# Fitting a minibinder to a Leptospira cAMP-binding protein

The surface to be covered on this cAMP-binding protein from Leptospira centers on a long helix, where leucines and other oily side chains alternate with arginines. Beside it lies a patch assembled from strands, loops and neighboring helices. An 88-residue helical minibinder spans both areas.

Target sequence: MQHTKEEILKQIYLFSNFTEDELNSIAEKTEYKVYEQGDSIFHEGNEAKAFFVVIYGTLKVLTSTEKGDDVNVTTIATGDHFGELPFLDPGKRSASVEAMERSELLRIPYDHLKAVFEKDSNASLKFYQAISHFLAKRLRMLTHDLAYARELRKRYTI

Starting binder: SSSSEDQFMASAVKFMFENMSEEQRQALVDFLKDEVAKVFPEDSDEYKEFAAVMDNKDGLKKFLLMLALGDKTSLDDYEELFEEAAAS

Predicted starting complex, target first:
Amino acid sequence: MQHTKEEILKQIYLFSNFTEDELNSIAEKTEYKVYEQGDSIFHEGNEAKAFFVVIYGTLKVLTSTEKGDDVNVTTIATGDHFGELPFLDPGKRSASVEAMERSELLRIPYDHLKAVFEKDSNASLKFYQAISHFLAKRLRMLTHDLAYARELRKRYTI
Amino acid sequence: SSSSEDQFMASAVKFMFENMSEEQRQALVDFLKDEVAKVFPEDSDEYKEFAAVMDNKDGLKKFLLMLALGDKTSLDDYEELFEEAAAS
């Protein structure tokens, strides 16, 4: 069964609480992309204007060595997203991404996502709330780890 | 090697921090301090260390990015951050 753009976007944690209307607003300018085995999604050094969600497929991340050889750093698979770092920290792609098999991706333009959040205060609020809850989860883990580590240090410090 | 989710969340945190209002920033700080208080009483050294980081805008940004990057940040990195906040 094929998934709509909205269903795919909703699986991303930061969008999981968005309404259908909010997801549709993001989806308006998102694009389905199909890549065949060996196709490049983008190259190291390209300008970055979008991030991607893997609907189906497998891709590899490559970076060049000092000798000019490409090295496979990691693999990206169905359900993953990638290419998002330059969204807030504008810059060139830090690696190349290449399809290892026929892959279907959703492409989300940075400018469109910013425009949706600027126009729709409910979407931006839910985005910030999701980020805040993620941070709270990480903080809860940190506070428990710190409490344990400091108690352990007190018991075994000479 | 962090997951792609950690990198996405770090980018999202940067975006939020750069675009949130002063009022929204304070609400976030208050929310996170409440989470700390669940483990460390407000008169504890630990709570005061977290609060000192969070009450400084530059300290807060660094702290949030460290939280977002998860397994790339050690407890020693947080201890160093606490010391930096205390010195400033």

None of these binders was made or tested; all structures and binding effects are predictions. A script chooses the mutations, always in the binder, and each mutant is compared with the working design, the best one so far.

## D6->N/Q24->E

D6, in the binder's first helix, forms a salt bridge with target R138, while Q24 in the second rests against target Y128. With D6->N/Q24->E, the binder is predicted to hold the target about as before.

N6 hydrogen-bonds to R138 and E24 still meets Y128, suggesting that a neutral polar partner can serve this arginine. Neither mutation is kept.

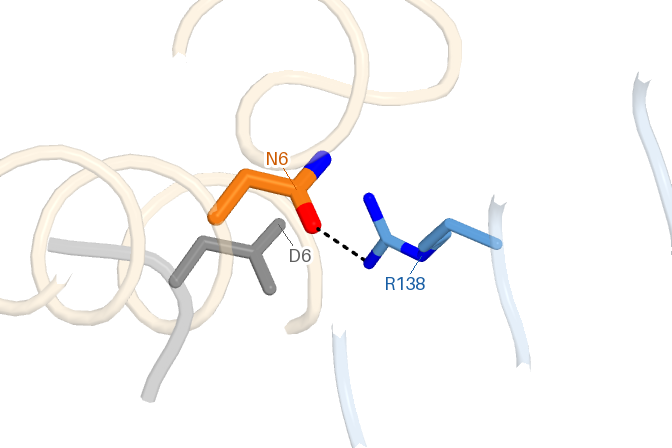
D6->N beside target R138, with the old side chain in gray, the new one in orange and the target in blue. Each close-up shows one of several predicted models, with close polar atoms joined by dashes; only those that persist from model to model count as bonds in the text.

## S4->A/F31->Y

Binder S4 has no lasting contact, whereas F31 lies against S132, H133 and A136 on the target's long helix. This pair yields a binder expected to be about as tight as the working design.

A4 stays free, and Y31 keeps S132 and A136, so the ring probably does much the same job. The starting design stays.

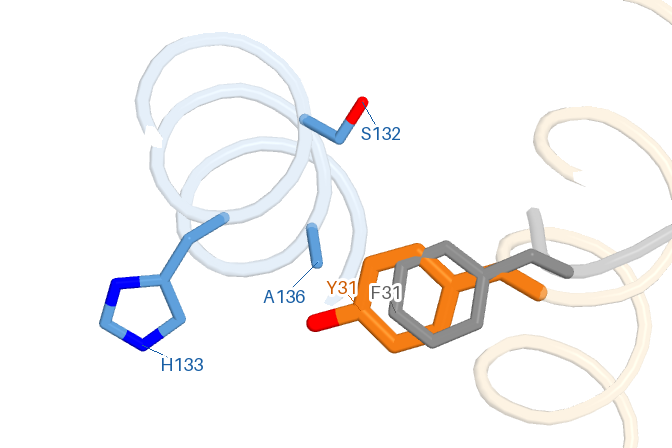
F31->Y with target S132, H133 and A136.

## D6->N/F31->Y

This mutant alters both the salt bridge to target R138 and the ring near target H133. Should the binder carry D6->N/F31->Y, its predicted affinity holds roughly steady.

N6 hydrogen-bonds to R138, and Y31 to H133. An exposed hydrogen bond often just replaces one to water, which may be why nothing is gained. The pair is set aside.

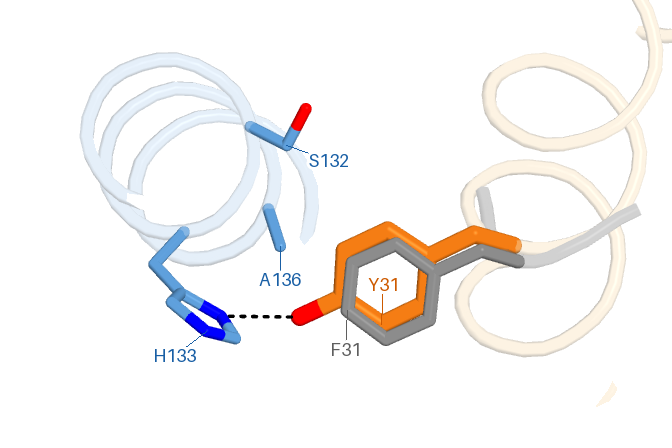
F31->Y next to S132, H133 and A136 of the target.

## A12->M

Little A12, in the binder's first helix, touches target I131. Against this target, the A12->M mutant is predicted to be a far better binder than the working design.

M12 reaches a hydrophobic cluster formed by target L14, F51, Y110 and F127. Methionine is long and flexible, and likely fills space that alanine leaves empty. Nearby contacts rearrange too: binder Q7 picks up target L85, while binder K14 loses its salt bridge to target D89. This becomes the working design.

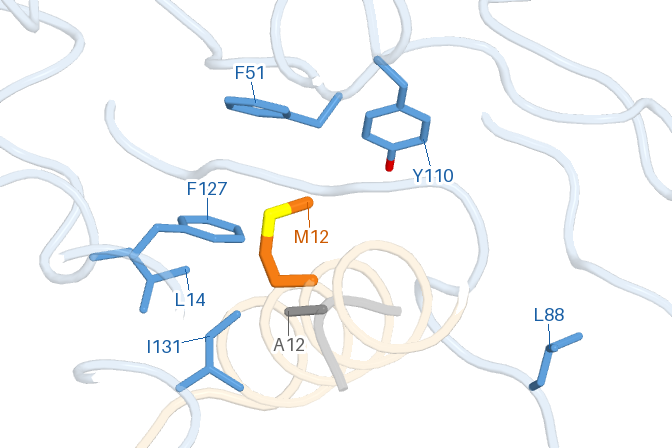
A12->M among target L14, F51, L88, Y110, F127 and I131.

## S3->E/K38->Q

Neither S3 nor K38 of the binder touches the target consistently. The binder with S3->E/K38->Q is expected to bind far less avidly than the working design.

The new residues find no partners either, but the binder shifts, and its Q7 and F8 leave target L85 and I12, respectively. Local contacts do not explain the shift. Both mutations are dropped.

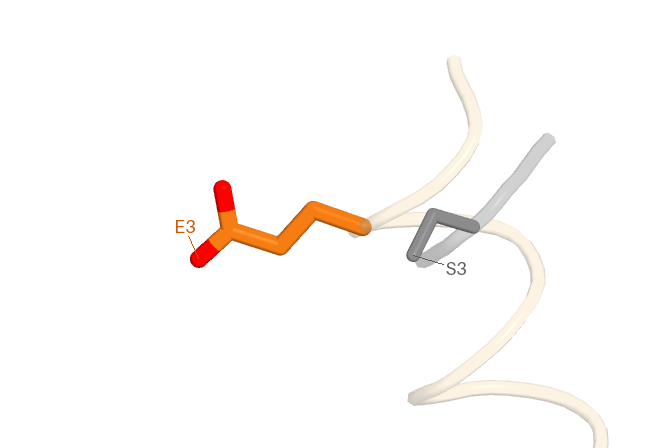
S3->E, with the old binder overlaid on the new pose and no target residue near enough to draw.

## E5->R/F31->Y

Binder E5 hydrogen-bonds to target H81, and F31 covers target S132, H133 and A136. With E5->R/F31->Y, modelled binding is far weaker.

R5 now leans on target F134, and Y31 has only a hydrogen bond to H133. Since F31->Y was tolerated earlier, the charge reversal is the likelier cause, though this mutant does not isolate it. The working design stands.

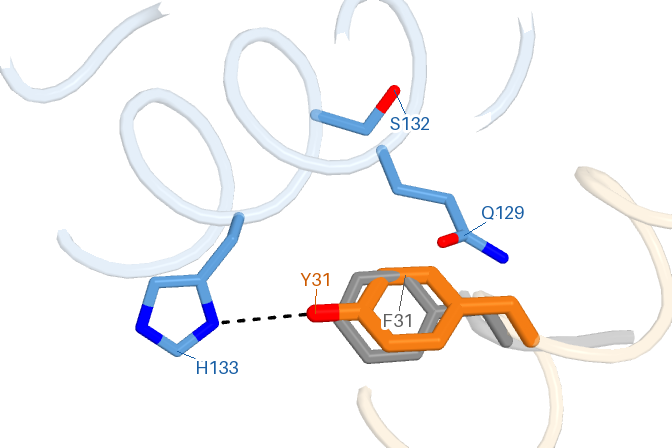
F31->Y near target Q129, S132 and H133, with the old binder overlaid on the new pose.

## S4->A

In the working design, S4 just grazes target D80 and H81. Here S4->A is evaluated alone, and the result is computed to bind about as tightly.

A4 has no regular partner, which suggests that the serine hydroxyl contributes little. Serine is retained.

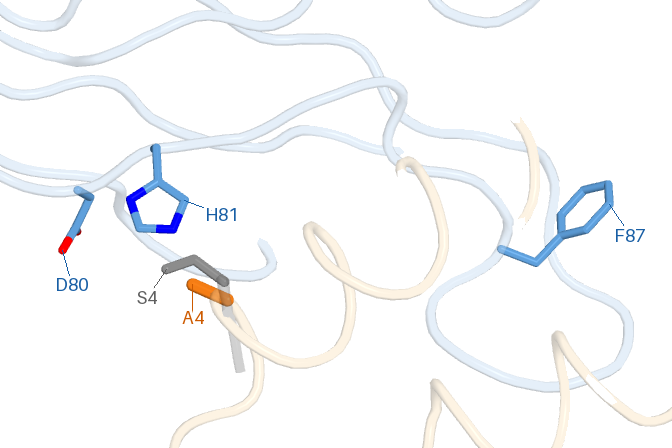
S4->A with target D80, H81 and F87.

## V36->T

V36, in the binder's second helix, sits against target L139. Should the binder carry V36->T, its predicted affinity falls sharply.

T36 loses that contact, and the binder docks differently. Threonine has nearly valine's shape but trades a methyl for a hydroxyl, which is probably costly to bury against leucine. Valine stays.

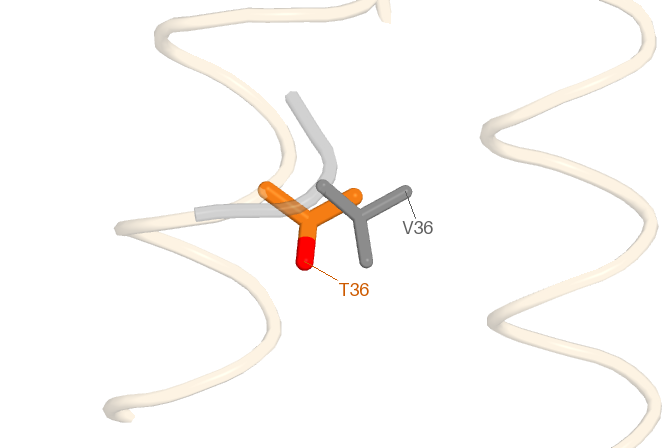
V36->T, with the old binder superimposed on the new pose and no target residue within drawing range.

## M12->V/Y78->M

Binder M12 occupies the target's hydrophobic cluster, and Y78 in the fifth helix touches target L142. The M12->V/Y78->M mutant is modelled as a far worse binder than the working design.

M78 still meets L142, but V12 reaches only target I131, as alanine did. Lost reach at position 12 is the natural explanation, although position 78 may contribute. Neither change is kept.

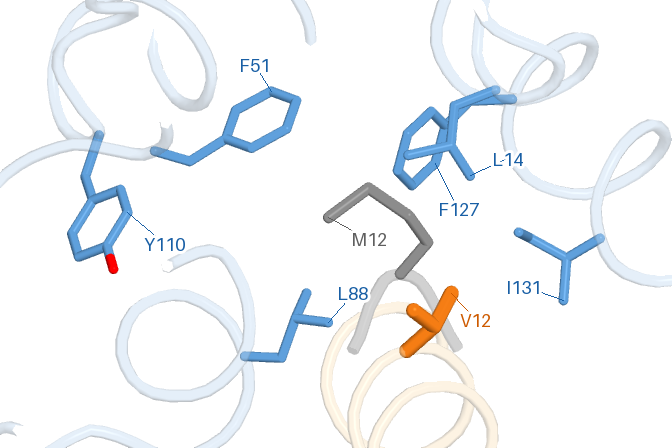
M12->V among target L14, F51, L88, Y110, F127 and I131.

## M16->I

One turn along from binder M12, M16 lies against target Y128 and I131. The binder with M16->I is predicted to bind far less avidly.

No reliable placement emerges, so there are no new contacts to read. Isoleucine branches close to the backbone and may not fit where a slender methionine does. M16 remains.

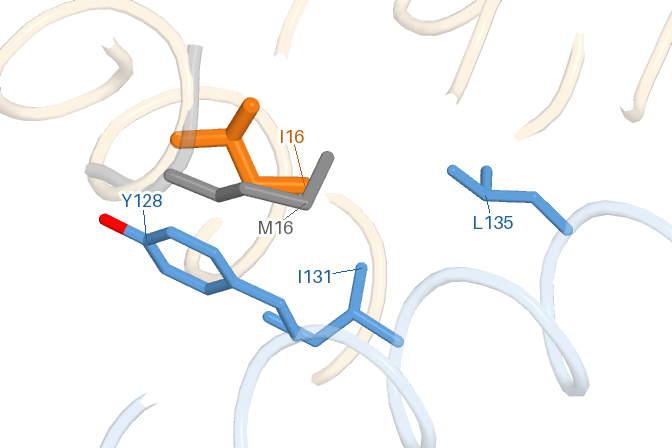
M16->I placed on the earlier design's pose, with target Y128, I131 and L135.

## F82->Y

The binder's F82, in its fifth helix, rests on target L146. With F82->Y, binding is expected to be far weaker.

Again, the binder's position is uncertain. The added hydroxyl might crowd a nonpolar spot or disturb the binder's own fold. The mutation is discarded.

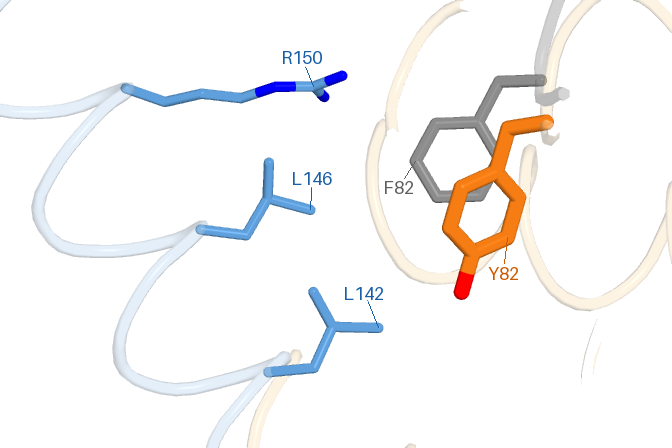
Binder F82->Y placed on the earlier design's pose, with target L142, L146 and R150.

## E5->H/E35->F

Binder E5 hydrogen-bonds to target H81, while E35 lies along target A136, L139 and R140. Together, E5->H/E35->F give a binder predicted to be far looser than the working design.

In a shifted pose, H5 only brushes target H81 and R138, and F35 settles on target H133 and A136. Removing acids near an arginine-rich helix may hurt, as may the ring's bulk. Both glutamates stay.

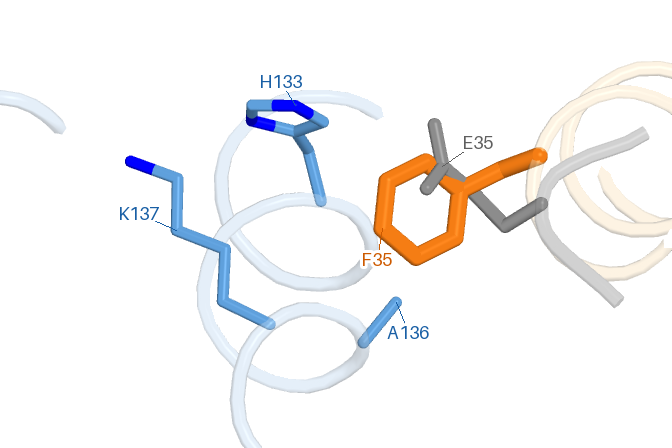
E35->F near target H133, A136 and K137, with the old binder overlaid on the new pose.

## F8->L/F82->Y

Binder F8 nestles among target I12, L14, F51, H81 and F82, while the binder's own F82 touches target L146. Should the binder carry F8->L/F82->Y, its computed affinity drops steeply.

The binder sits differently, with L8 on target L85 and Y82 out of contact. F82->Y was damaging alone, so the cost of shrinking F8 cannot be separated out. Neither is carried forward.

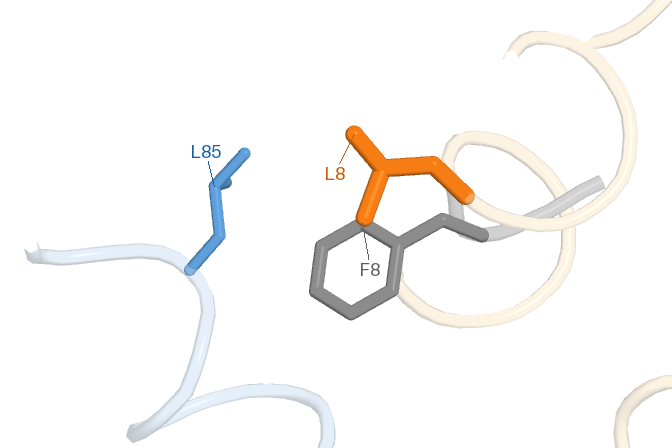
F8->L beside target L85, with the old binder superimposed on the new pose.

## V39->I

V39, at the end of the binder's second helix, meets target T143. The V39->I mutant is predicted to be a far poorer binder than the working design.

The complex takes another arrangement, in which I39 merely skims target L142 and T143. The original site may lack room for even one more carbon. Valine is retained.

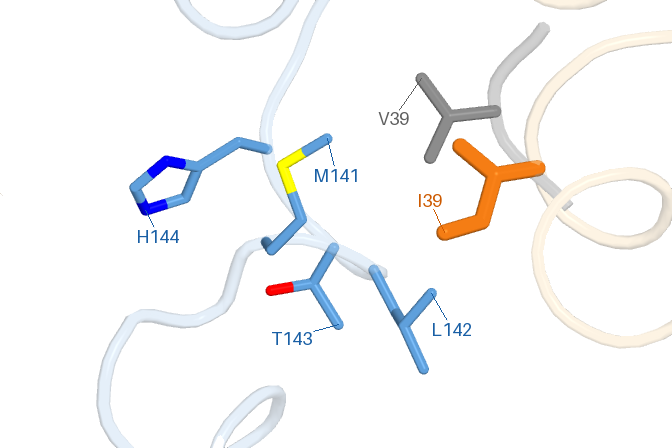
V39->I with target M141, L142, T143 and H144, the old binder overlaid on the new pose.

## Q7->M/V13->T

In the binder's first helix, Q7 touches target L85 and V13 touches target L135. The binder with Q7->M/V13->T is expected to bind more avidly than the working design.

M7 keeps L85 and adds target V61, T13 stays on L135, and binder L65 gains target P86. A nonpolar side chain plausibly suits V61 and L85 better than glutamine's amide, but neither mutation is tried alone. Both join the working design.

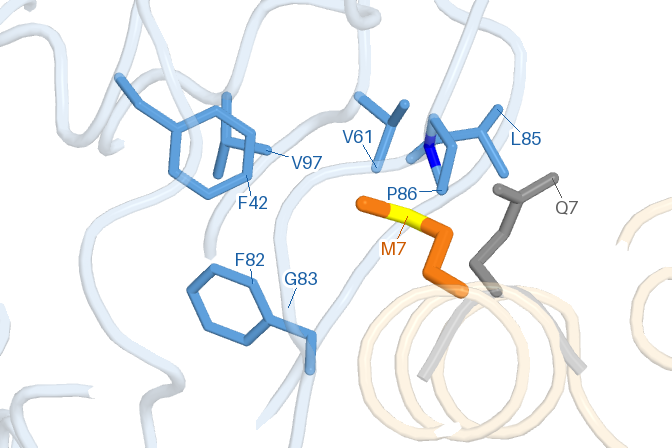
Q7->M amid target residues including V61, L85 and P86.

## E18->D

Binder E18 has no regular partner on the target. With E18->D, predicted binding is about the same.

D18 has none either, and shortening a free side chain while keeping its charge presumably changes little. E18 stays.

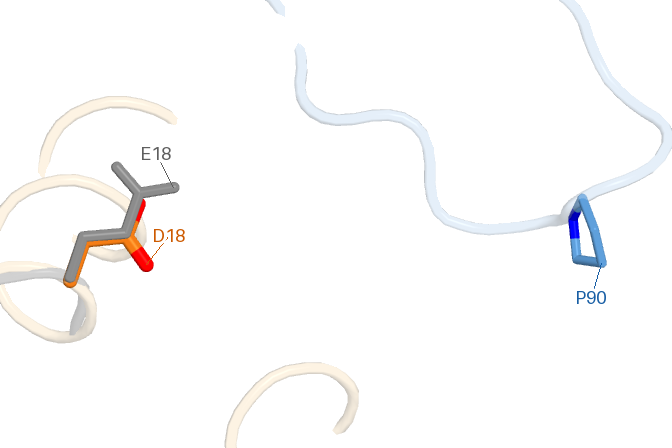
E18->D with target P90.

## E5->D

Binder E5 both rests against target H81 and hydrogen-bonds to it. E5->D produces a binder computed to be about as tight as the working design.

D5 no longer holds H81, so that bond appears dispensable. Given the mutants containing arginine or histidine here, negative charge may matter more, though both had a second mutation. The working design is unchanged.

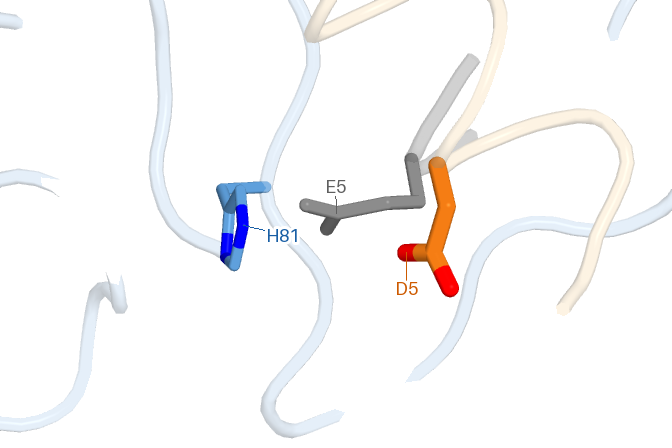
E5->D beside target H81.

## What this target wants from a binder

The best design overall carries Q7->M/A12->M/V13->T. Its interface is modelled with confidence, and it is predicted to bind far better than the start.

Final binder: SSSSEDMFMASMTKFMFENMSEEQRQALVDFLKDEVAKVFPEDSDEYKEFAAVMDNKDGLKKFLLMLALGDKTSLDDYEELFEEAAAS

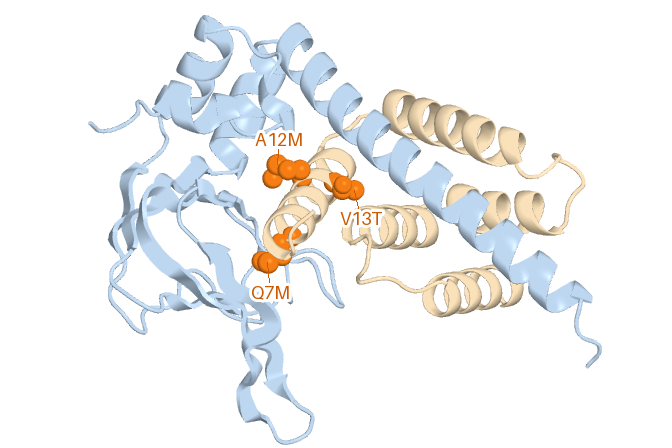
The final complex, with the target in pale blue, the binder in pale orange and the side chains from Q7->M/A12->M/V13->T as orange spheres.

The predictions favor a first helix with long nonpolar side chains. The clearest case is binder M12, which reaches target L14, F51, Y110 and F127 where alanine and valine fall short. Binder F8 and F15 flank it with aromatic rings, unbranched M16 covers target Y128 and I131, and M7, favored together with T13, extends to target V61.

Along the target's long helix, they favor a close hydrophobic fit: binder V36 on target L139, V39 on T143 and F82 on L146. Binder acids border this stripe, with D6 at target R138, E35 at R140, and E46, E49 and E79 at R150, although asparagine is tolerated at position 6.

Binder positions 4, 5, 18 and 31 also accept conservative swaps. The changes to avoid can look just as mild: a hydroxyl at 36 or 82, branching at 16, or an extra carbon at 39. Less certainly, the predictions favor keeping acids at 5 and 35 and leaving S3 and K38 alone.